# Mutating a minibinder against HyCI

Our target was the hydrogenase 3 maturation endopeptidase HyCI, from unclassified Candidatus Omnitrophota.

Target sequence: MKKNIKDKISRIVKKGGVVFMGVGNPLRSDDYAGLYVISKLKGDIFIDAGQMPENYTGRIAKIKPRKVLIVDAVDFKAAPGEIGIFDASQAGEFNFSTHGMSLGLFSSQLKQYGVESVLLVGIQPQSLEIKENTLSAVVKKTADELIEILKGGV

Starting minibinder: MTAFEKDVEDAVLYIEANQKRAGRQYDDEGLLMSREQIEDMVRKHLEKQSKRGRMVMKREIARKAAAQ

Predicted starting complex, target first:
């Protein structure tokens, strides 16, 4: 994981007030990555959203976080296992996620509940073949590094 | 009806349907948005999008609606 990305996530986590959402499909290889990350974390601020993050807006509004970070497999034309951070309010320009309605609308809805910003933490997939609960080695390595950062903040 | 207005209508209907499916979460907090609030939010978002961004959103809405 690039040092500047690791440092940015660590600073956001240390400041607090963050809800983390895992988004993905456990039946589609690396599309499981976001759900895998969340599955290794405990607490009310970790939401397994499956393929439908828009079903959890009420729960997020109840928590009243400062930021929401969405962990997802995202095709941003990088090498497999690379990680990027994107502002979800601008996602309509680049529909990065395979899992939902435009994250821009989702971000706008969360901002109605007082969320300051919604960020997409995207892991570049290697494979999206039908294969249950399985990550490629390169994606799993990045997911495990992310888990360690997120454990340090809760 | 313009293409922009149709895109607004499609997104509003989609968000209303999502809100209905998730109603129990919203009922606990009284956080259901009215159609007017949803429309205002959707218009503000779509006005910031390029034509391409709206086209991508439209495809996602159609795919999600077909999957129920």
């Amino acid at each position: 994981m690039k040092k500047n990305i690791k440092d940015k996530i660590s600073r956001i986590v240390k400041k607090g007030g963050v809800v983390f959402m895992g988004v993905g499909n456990p039946l589609r290889s690396d599309d499981y990555a976001g759900l895998y990350v969340i599955s290794k974390l405990k607490g009310d601020i970790f939401i397994d959203a499956g393929q439908m993050p828009e079903n959890y807006t009420g729960r997020i509004a109840k928590i009243k976080p400062r930021k929401v970070l969405i962990v997802d497999a995202v095709d941003f034309k990088a090498a497999p296992g690379e990680i990027g951070i994107f502002d979800a309010s601008q996602a309509g320009e680049f529909n990065f996620s395979t899992h939902g309605m435009s994250l821009g609308l989702f971000s706008s809805q969360l901002k109605q509940y007082g969320v300051e910003s919604v960020l997409l933490v995207g892991i570049q997939p290697q494979s999206l073949e039908i294969k249950e609960n399985t990550l490629s080695a390169v994606v799993k390595k990045t997911a495990d590094e992310l888990i360690e950062i997120l454990k340090g903040g809760v | 009806m313009t293409a922009f207005e149709k895109d607004v209508e499609d997104a509003v209907l989609y968000i209303e349907a999502n809100q209905k499916r998730a109603g129990r979460q919203y009922d606990d907090e009284g956080l259901l948005m009215s159609r007017e609030q949803i429309e205002d939010m959707v218009r503000k978002h779509l006005e910031k999008q390029s034509k391409r961004g709206r086209m991508v959103m439209k495809r996602e809405i159609a795919r999600k609606a077909a999957a129920q």

Every structure and outcome here came from a model's prediction, and none was measured in an experiment.

## 1. A22S

What A22S produced was essentially unaltered predicted binding. The alanine, in the binder's first helix, had rested against the target's N55, while serine only grazed target N55, T57 and G58. Elsewhere, binder Q19 gained a hydrogen bond to target Y113, but with no net benefit, the starting design remained the running best.

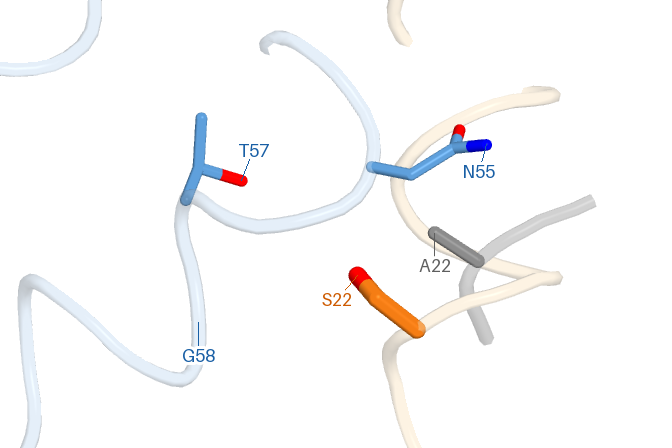
A22S, with the old side chain in gray, the new one in orange, and target N55, T57 and G58 in blue. Throughout, dashed lines are the polar contacts of just the one model drawn; the description keeps to bonds found in a majority of the models.

## 2. M41Q

When M41Q was introduced, the modelled complex was weaker. This methionine in the binder's second helix had lain across target S108, Q109 and Q112, and glutamine could not be placed reliably. Those target residues are polar, but their carbon atoms probably offered a surface better suited to a flexible, nonpolar side chain. Methionine stayed.

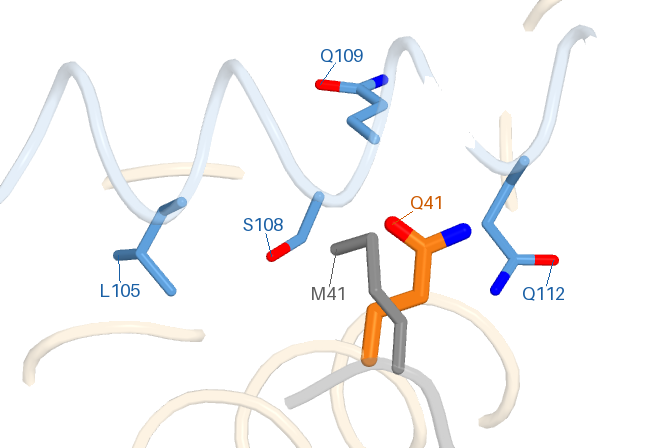
M41Q beside target L105, S108, Q109 and Q112.

## 3. Q49V

Under Q49V, the predicted affinity hardly moved. The glutamine, in a binder loop, had touched the target's G92, and valine's position was uncertain. Apparently that contact had been worth little. The mutation was not kept.

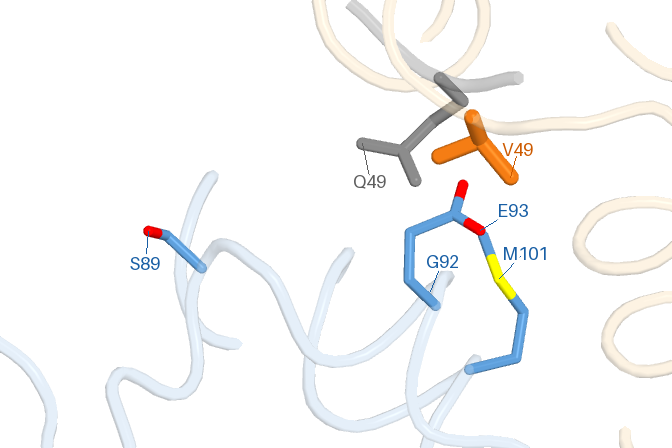
Q49V with target S89, G92, E93 and M101.

## 4. E29R/M41A

With E29R/M41A in place, the binder was predicted to underperform the running best. Binder loop residue E29 had formed a salt bridge with target K62, so arginine put a positive charge where a negative one had been paired. Alanine, meanwhile, removed most of the side chain that covered target S108, Q109 and Q112. Neither new residue had a dependable position, either could have been responsible, and both were dropped.

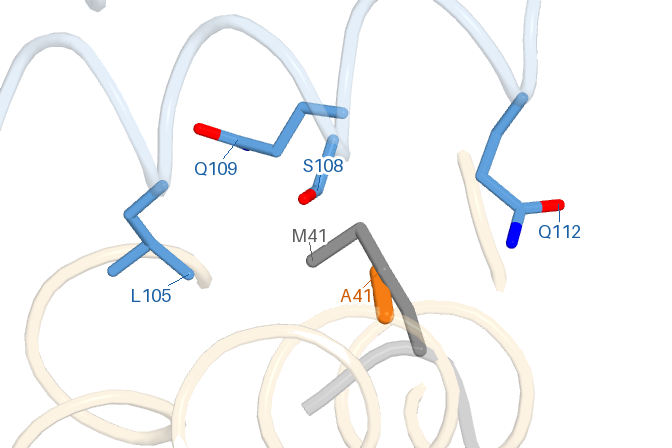
M41A near target L105, S108, Q109 and Q112.

## 5. Y14F/Q49K

After Y14F/Q49K, computed binding improved, and the pair entered the running best. In the binder's first helix, tyrosine had hydrogen-bonded to target E54; phenylalanine, lacking the hydroxyl, simply leaned against it. In the loop, lysine traded glutamine's contact with target G92 for a hydrogen bond to the backbone of target S89 and contact with target M101. Lysine can do both jobs because it carries an amino group on a long carbon stem. Binder E60 also gained a hydrogen bond to the target backbone at G100. Since the mutations arrived together, we could not divide the credit.

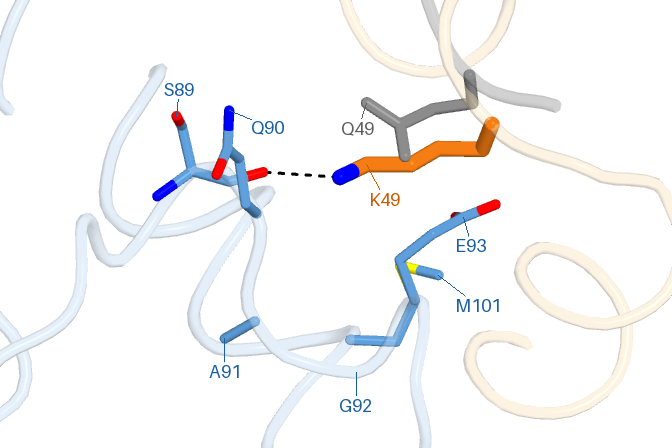
Q49K among target S89, Q90, A91, G92, E93 and M101.

## 6. K64E

What K64E produced was far weaker predicted binding. From the binder's third helix, lysine had touched target M52 and E54, made a salt bridge with that glutamate, and hydrogen-bonded to target S102. The model found no convincing arrangement for the replacement. Most likely, reversing the charge turned attraction to target E54 into repulsion. Lysine was retained.

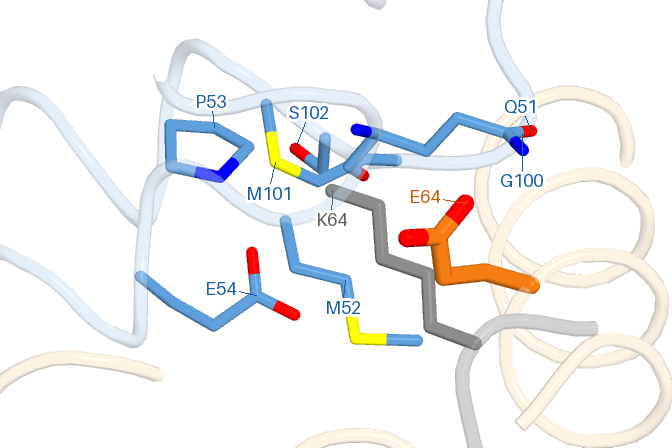
K64E with target Q51 through E54 and G100 through S102.

## 7. Q37R

When Q37R was introduced, the predicted complex was tighter, and arginine was carried forward. The glutamine, in the binder's second helix, had made no lasting contact with the target. Arginine hydrogen-bonded to both the backbone and the side chain of target Q112, presumably because its greater length brought its donor groups within reach. The gain came even though binder E60 lost its bond to target G100.

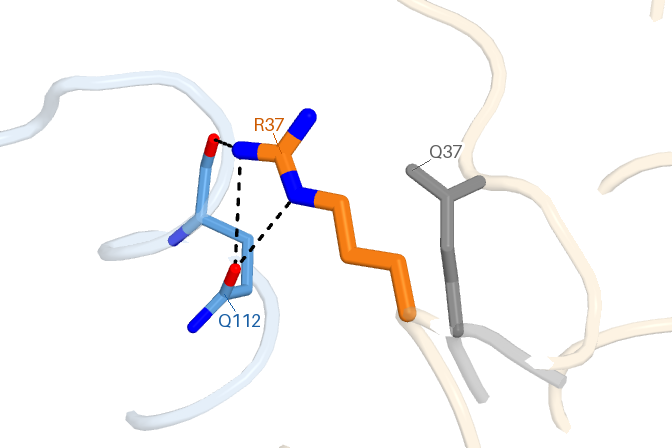
Q37R and target Q112.

## 8. K49V

Under K49V, the computed affinity fell sharply, so lysine stayed in the binder's loop. It had been bonding to the backbone of target S89 and lying against target E93 and M101. Valine, short and without a side-chain donor, had no well-defined placement. Recall that valine had cost essentially nothing when it replaced glutamine here. The contrast suggested that the damage came from losing what lysine supplied.

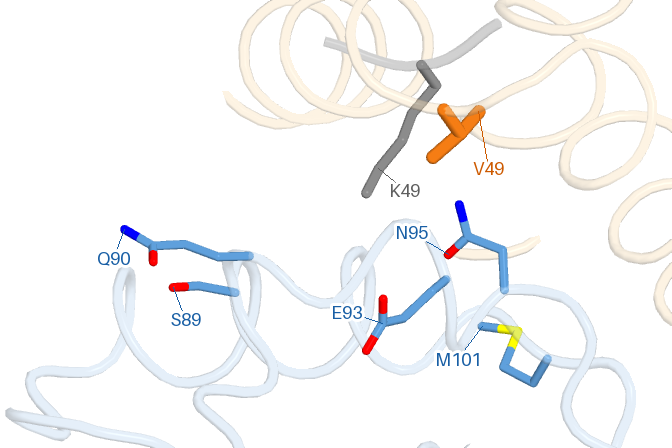
K49V near target S89, Q90, E93, N95 and M101.

## 9. H45L

With H45L in place, the binder fell far behind the running best in predicted binding. This histidine in its second helix had nestled against target G104, L105 and S108, hydrogen-bonding to that serine and to the leucine's backbone. The replacement could not be positioned with confidence and was discarded. Nonpolar bulk alone seemed a poor substitute for a ring that also made polar bonds.

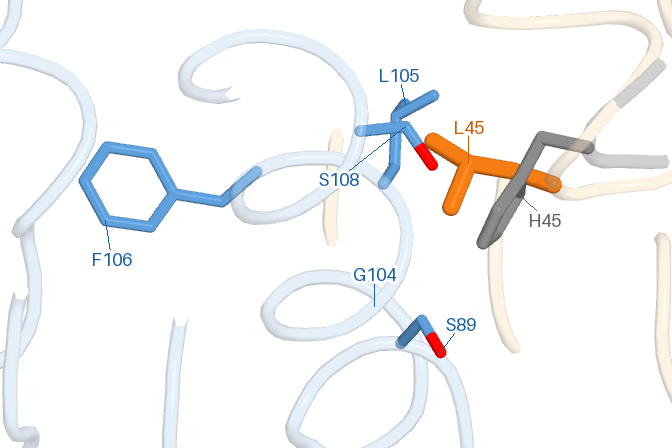
H45L, laid onto the earlier design's pose, with target S89, G104, L105, F106 and S108.

## 10. G53M/Q68S

After G53M/Q68S, modelled binding was greatly reduced, and neither mutation was kept. Binder G53, in the third helix, had only brushed target E93 and M101, while binder Q68, at the chain's end, had rested on target M52. Neither replacement was reliably located. Methionine may have been too large for the space around glycine, but we could not separate that from the effect of shortening glutamine.

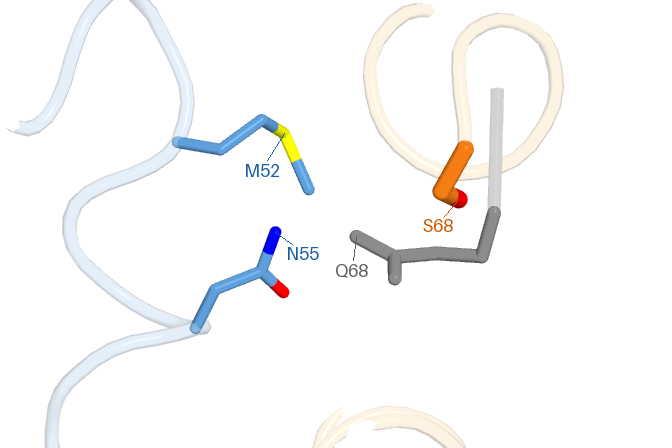
Q68S beside target M52 and N55.

## 11. R37E

What R37E produced was much weaker binding in the prediction. Arginine's hydrogen bonds to target Q112 disappeared, and glutamate found no consistent partner. Farther away, binder K49 lost its packing against target M101, as did binder K64 against target E54. Glutamate is shorter and, when charged, cannot donate a hydrogen bond from its side chain, which fitted the idea that this position favored a long donor. Arginine remained.

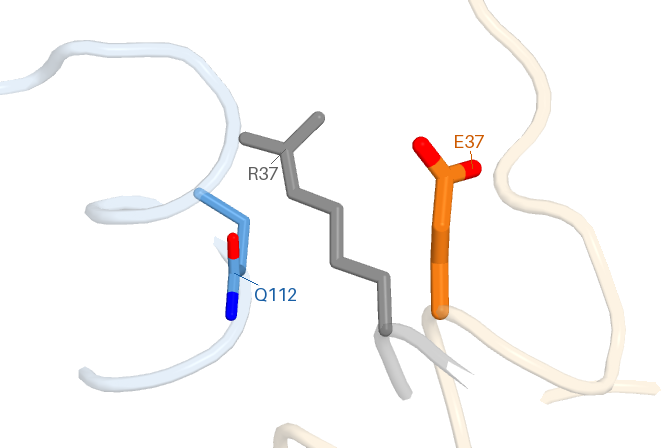
R37E and target Q112.

## 12. F14W/I15A

When F14W/I15A was introduced into the binder's first helix, the computed complex was far weaker. Phenylalanine had touched target E54, and tryptophan extended that footprint to target S102, L105 and F106. Isoleucine had lain against target L105 and Q109, whereas alanine bonded to that glutamine through its own backbone.

The changes spread. Binder N18 gained a hydrogen bond to target Q109, and binder Y26 moved from target G58 to A61 and Y113. Binder R37 lost its bond to the backbone of target Q112, and binder Q68 left target M52. Perhaps the pair shifted the binder's seating, so that the new contacts could not repay the lost ones. It was set aside.

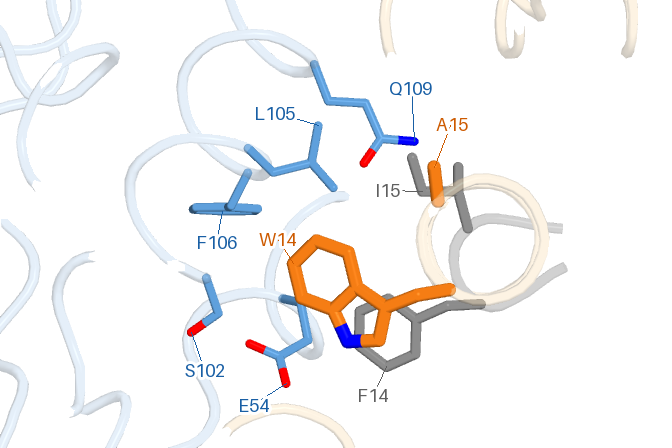
F14W/I15A with target E54, S102, L105, F106 and Q109.

## 13. L31G/M57L

Under L31G/M57L, the predicted affinity rose sharply, and this variant became the running best. In a binder loop, L31 had touched target A61; glycine instead made a hydrogen bond from its backbone to target Y113. In the binder's third helix, M57 had contacted only target M101, while leucine also reached target S102 and L105. Binder Q25, too, gained hydrogen bonds to the target backbone at N55, G58 and R59.

Glycine's flexibility may have let the loop settle, and leucine's branched shape may have fitted its patch better. Neither mutation was tested alone, so the gain belonged to the pair.

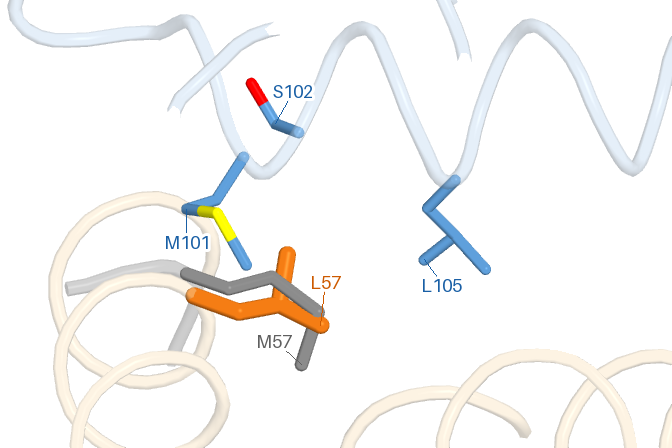
M57L beside target M101, S102 and L105.

## 14. A22S

With A22S in place on this newer background, the binder was predicted to do far worse than the running best. Alanine had only skimmed target N55, and serine had no trustworthy placement, so the contacts did not explain the loss. You will remember that the same mutation had been neutral earlier. Possibly the newly engaged binder Q25 nearby left less tolerance for change. Alanine stayed.

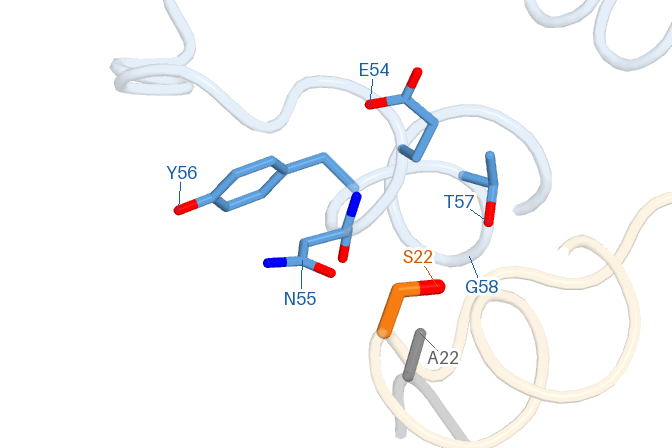
A22S, laid onto the earlier design's pose, with target E54 through G58.

## 15. N18E/L57I

After N18E/L57I, expected binding was much reduced, and both mutations were rejected. Binder N18, in the first helix, had sat against target E54, so glutamate risked pairing like charges. Binder L57 had covered target M101, S102 and L105, and isoleucine, which branches nearer the backbone, may have fitted them less well. With both new positions uncertain, either explanation remained possible.

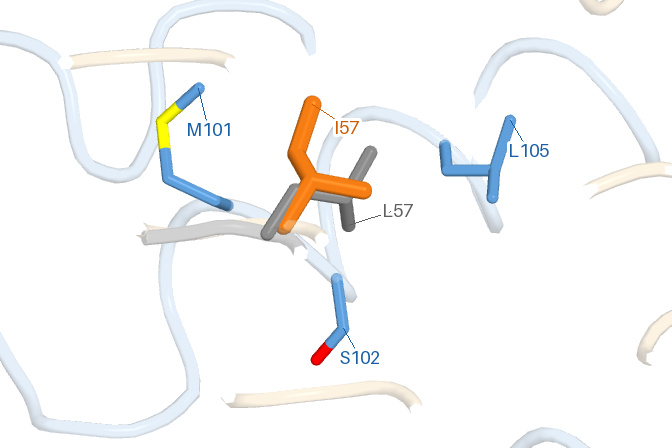
L57I, superimposed on the earlier design's pose, with target M101, S102 and L105.

## 16. H45F/E60M

What H45F/E60M produced was far weaker modelled binding. Binder H45 had contacted target G104, L105 and S108, hydrogen-bonding to the serine. Binder E60, in the third helix, had lain along target T98, H99, M101 and S102, bonding to the backbone of M101 and S102 and to the latter's hydroxyl. Neither replacement was placed convincingly. Both removed polar groups, a plausible cause, although their separate costs were unknown. The running best stood.

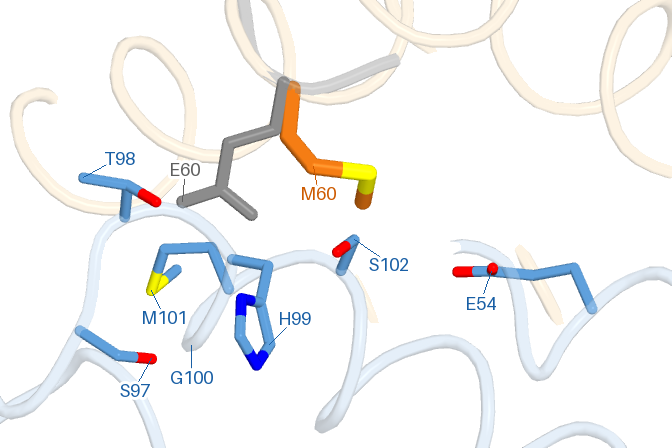
E60M, laid onto the earlier design's pose, with target E54 and S97 through S102.

## 17. Q68V

When Q68V was introduced, the predicted complex was about as tight as before. The binder's terminal glutamine had rested on target M52, and valine made only glancing contact there. That suggested a tolerant position and cast some suspicion on G53M in variant 10, though serine and valine need not behave alike. Glutamine was kept.

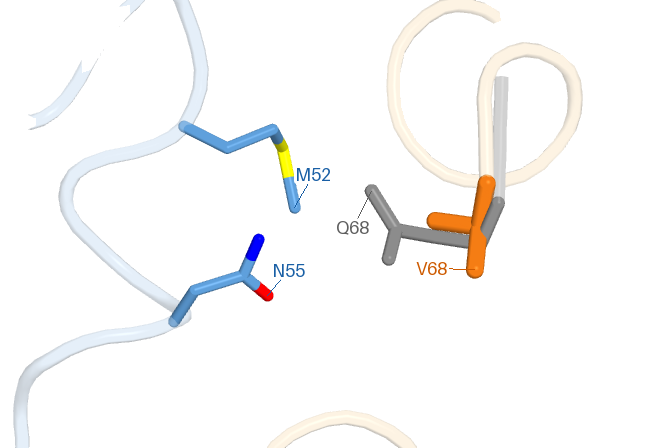
Q68V beside target M52 and N55.

## 18. M41R

Under M41R, the computed affinity dropped steeply, and methionine stayed. It had still been spanning target S108, Q109 and Q112, whereas arginine could not be seated reliably. As with glutamine, a polar replacement seemed ill suited to this packing role, and arginine brought extra bulk and charge as well.

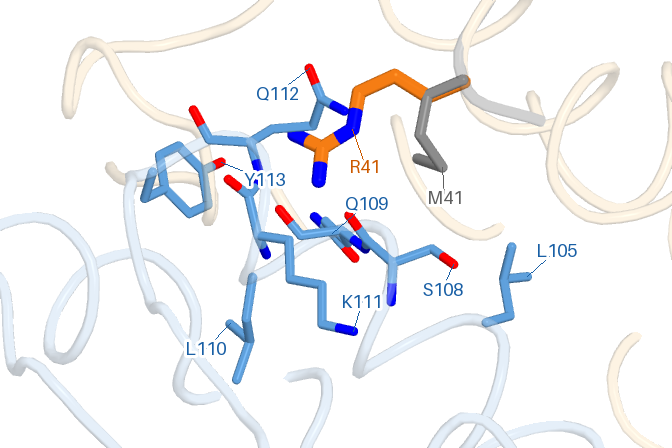
M41R, superimposed on the earlier design's pose, with target L105 and S108 through Y113.

## What this target wanted from a binder

The best design was variant 13, carrying Y14F/L31G/Q37R/Q49K/M57L. It was predicted to bind far better than the start, and its interface was modelled with confidence.

Final sequence: MTAFEKDVEDAVLFIEANQKRAGRQYDDEGGLMSRERIEDMVRKHLEKKSKRGRMVLKREIARKAAAQ

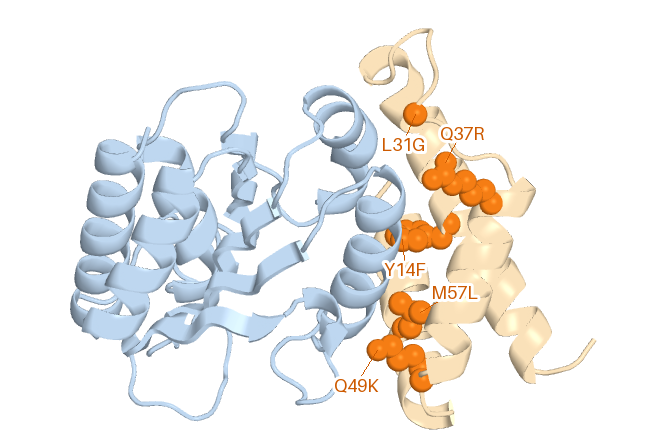
The whole final complex, with the target in pale blue, the binder in pale orange, and side chains that differ from the start as orange spheres.

Along the target helix bearing L105, S108 and Q112, the predictions favored a long hydrogen-bond donor at binder position 37, nonpolar methionine at 41, and histidine's polar ring at 45. They also favored lysine at binder positions 49 and 64, which ended up in salt bridges with target E93 and E54, respectively.

Other preferences rested on paired mutations and were less certain. Around target M101 and S102, the favored binder had leucine at 57 for packing and glutamate at 60 for accepting hydrogen bonds. It set F14 and N18 against target E54, and I15 against target L105. Its glycine at 31 bonded to target Y113, while its Q25 and Y26, never mutated, engaged the target around G58.

The predictions argued against reversing the charge at binder positions 37 or 64, putting polar side chains at 41, removing hydrogen-bonding groups at 45 or from the lysine at 49, and, in the later design, placing serine at 22. Extra contacts did not guarantee better predicted binding, and a mutation tolerated in one design could be costly in another.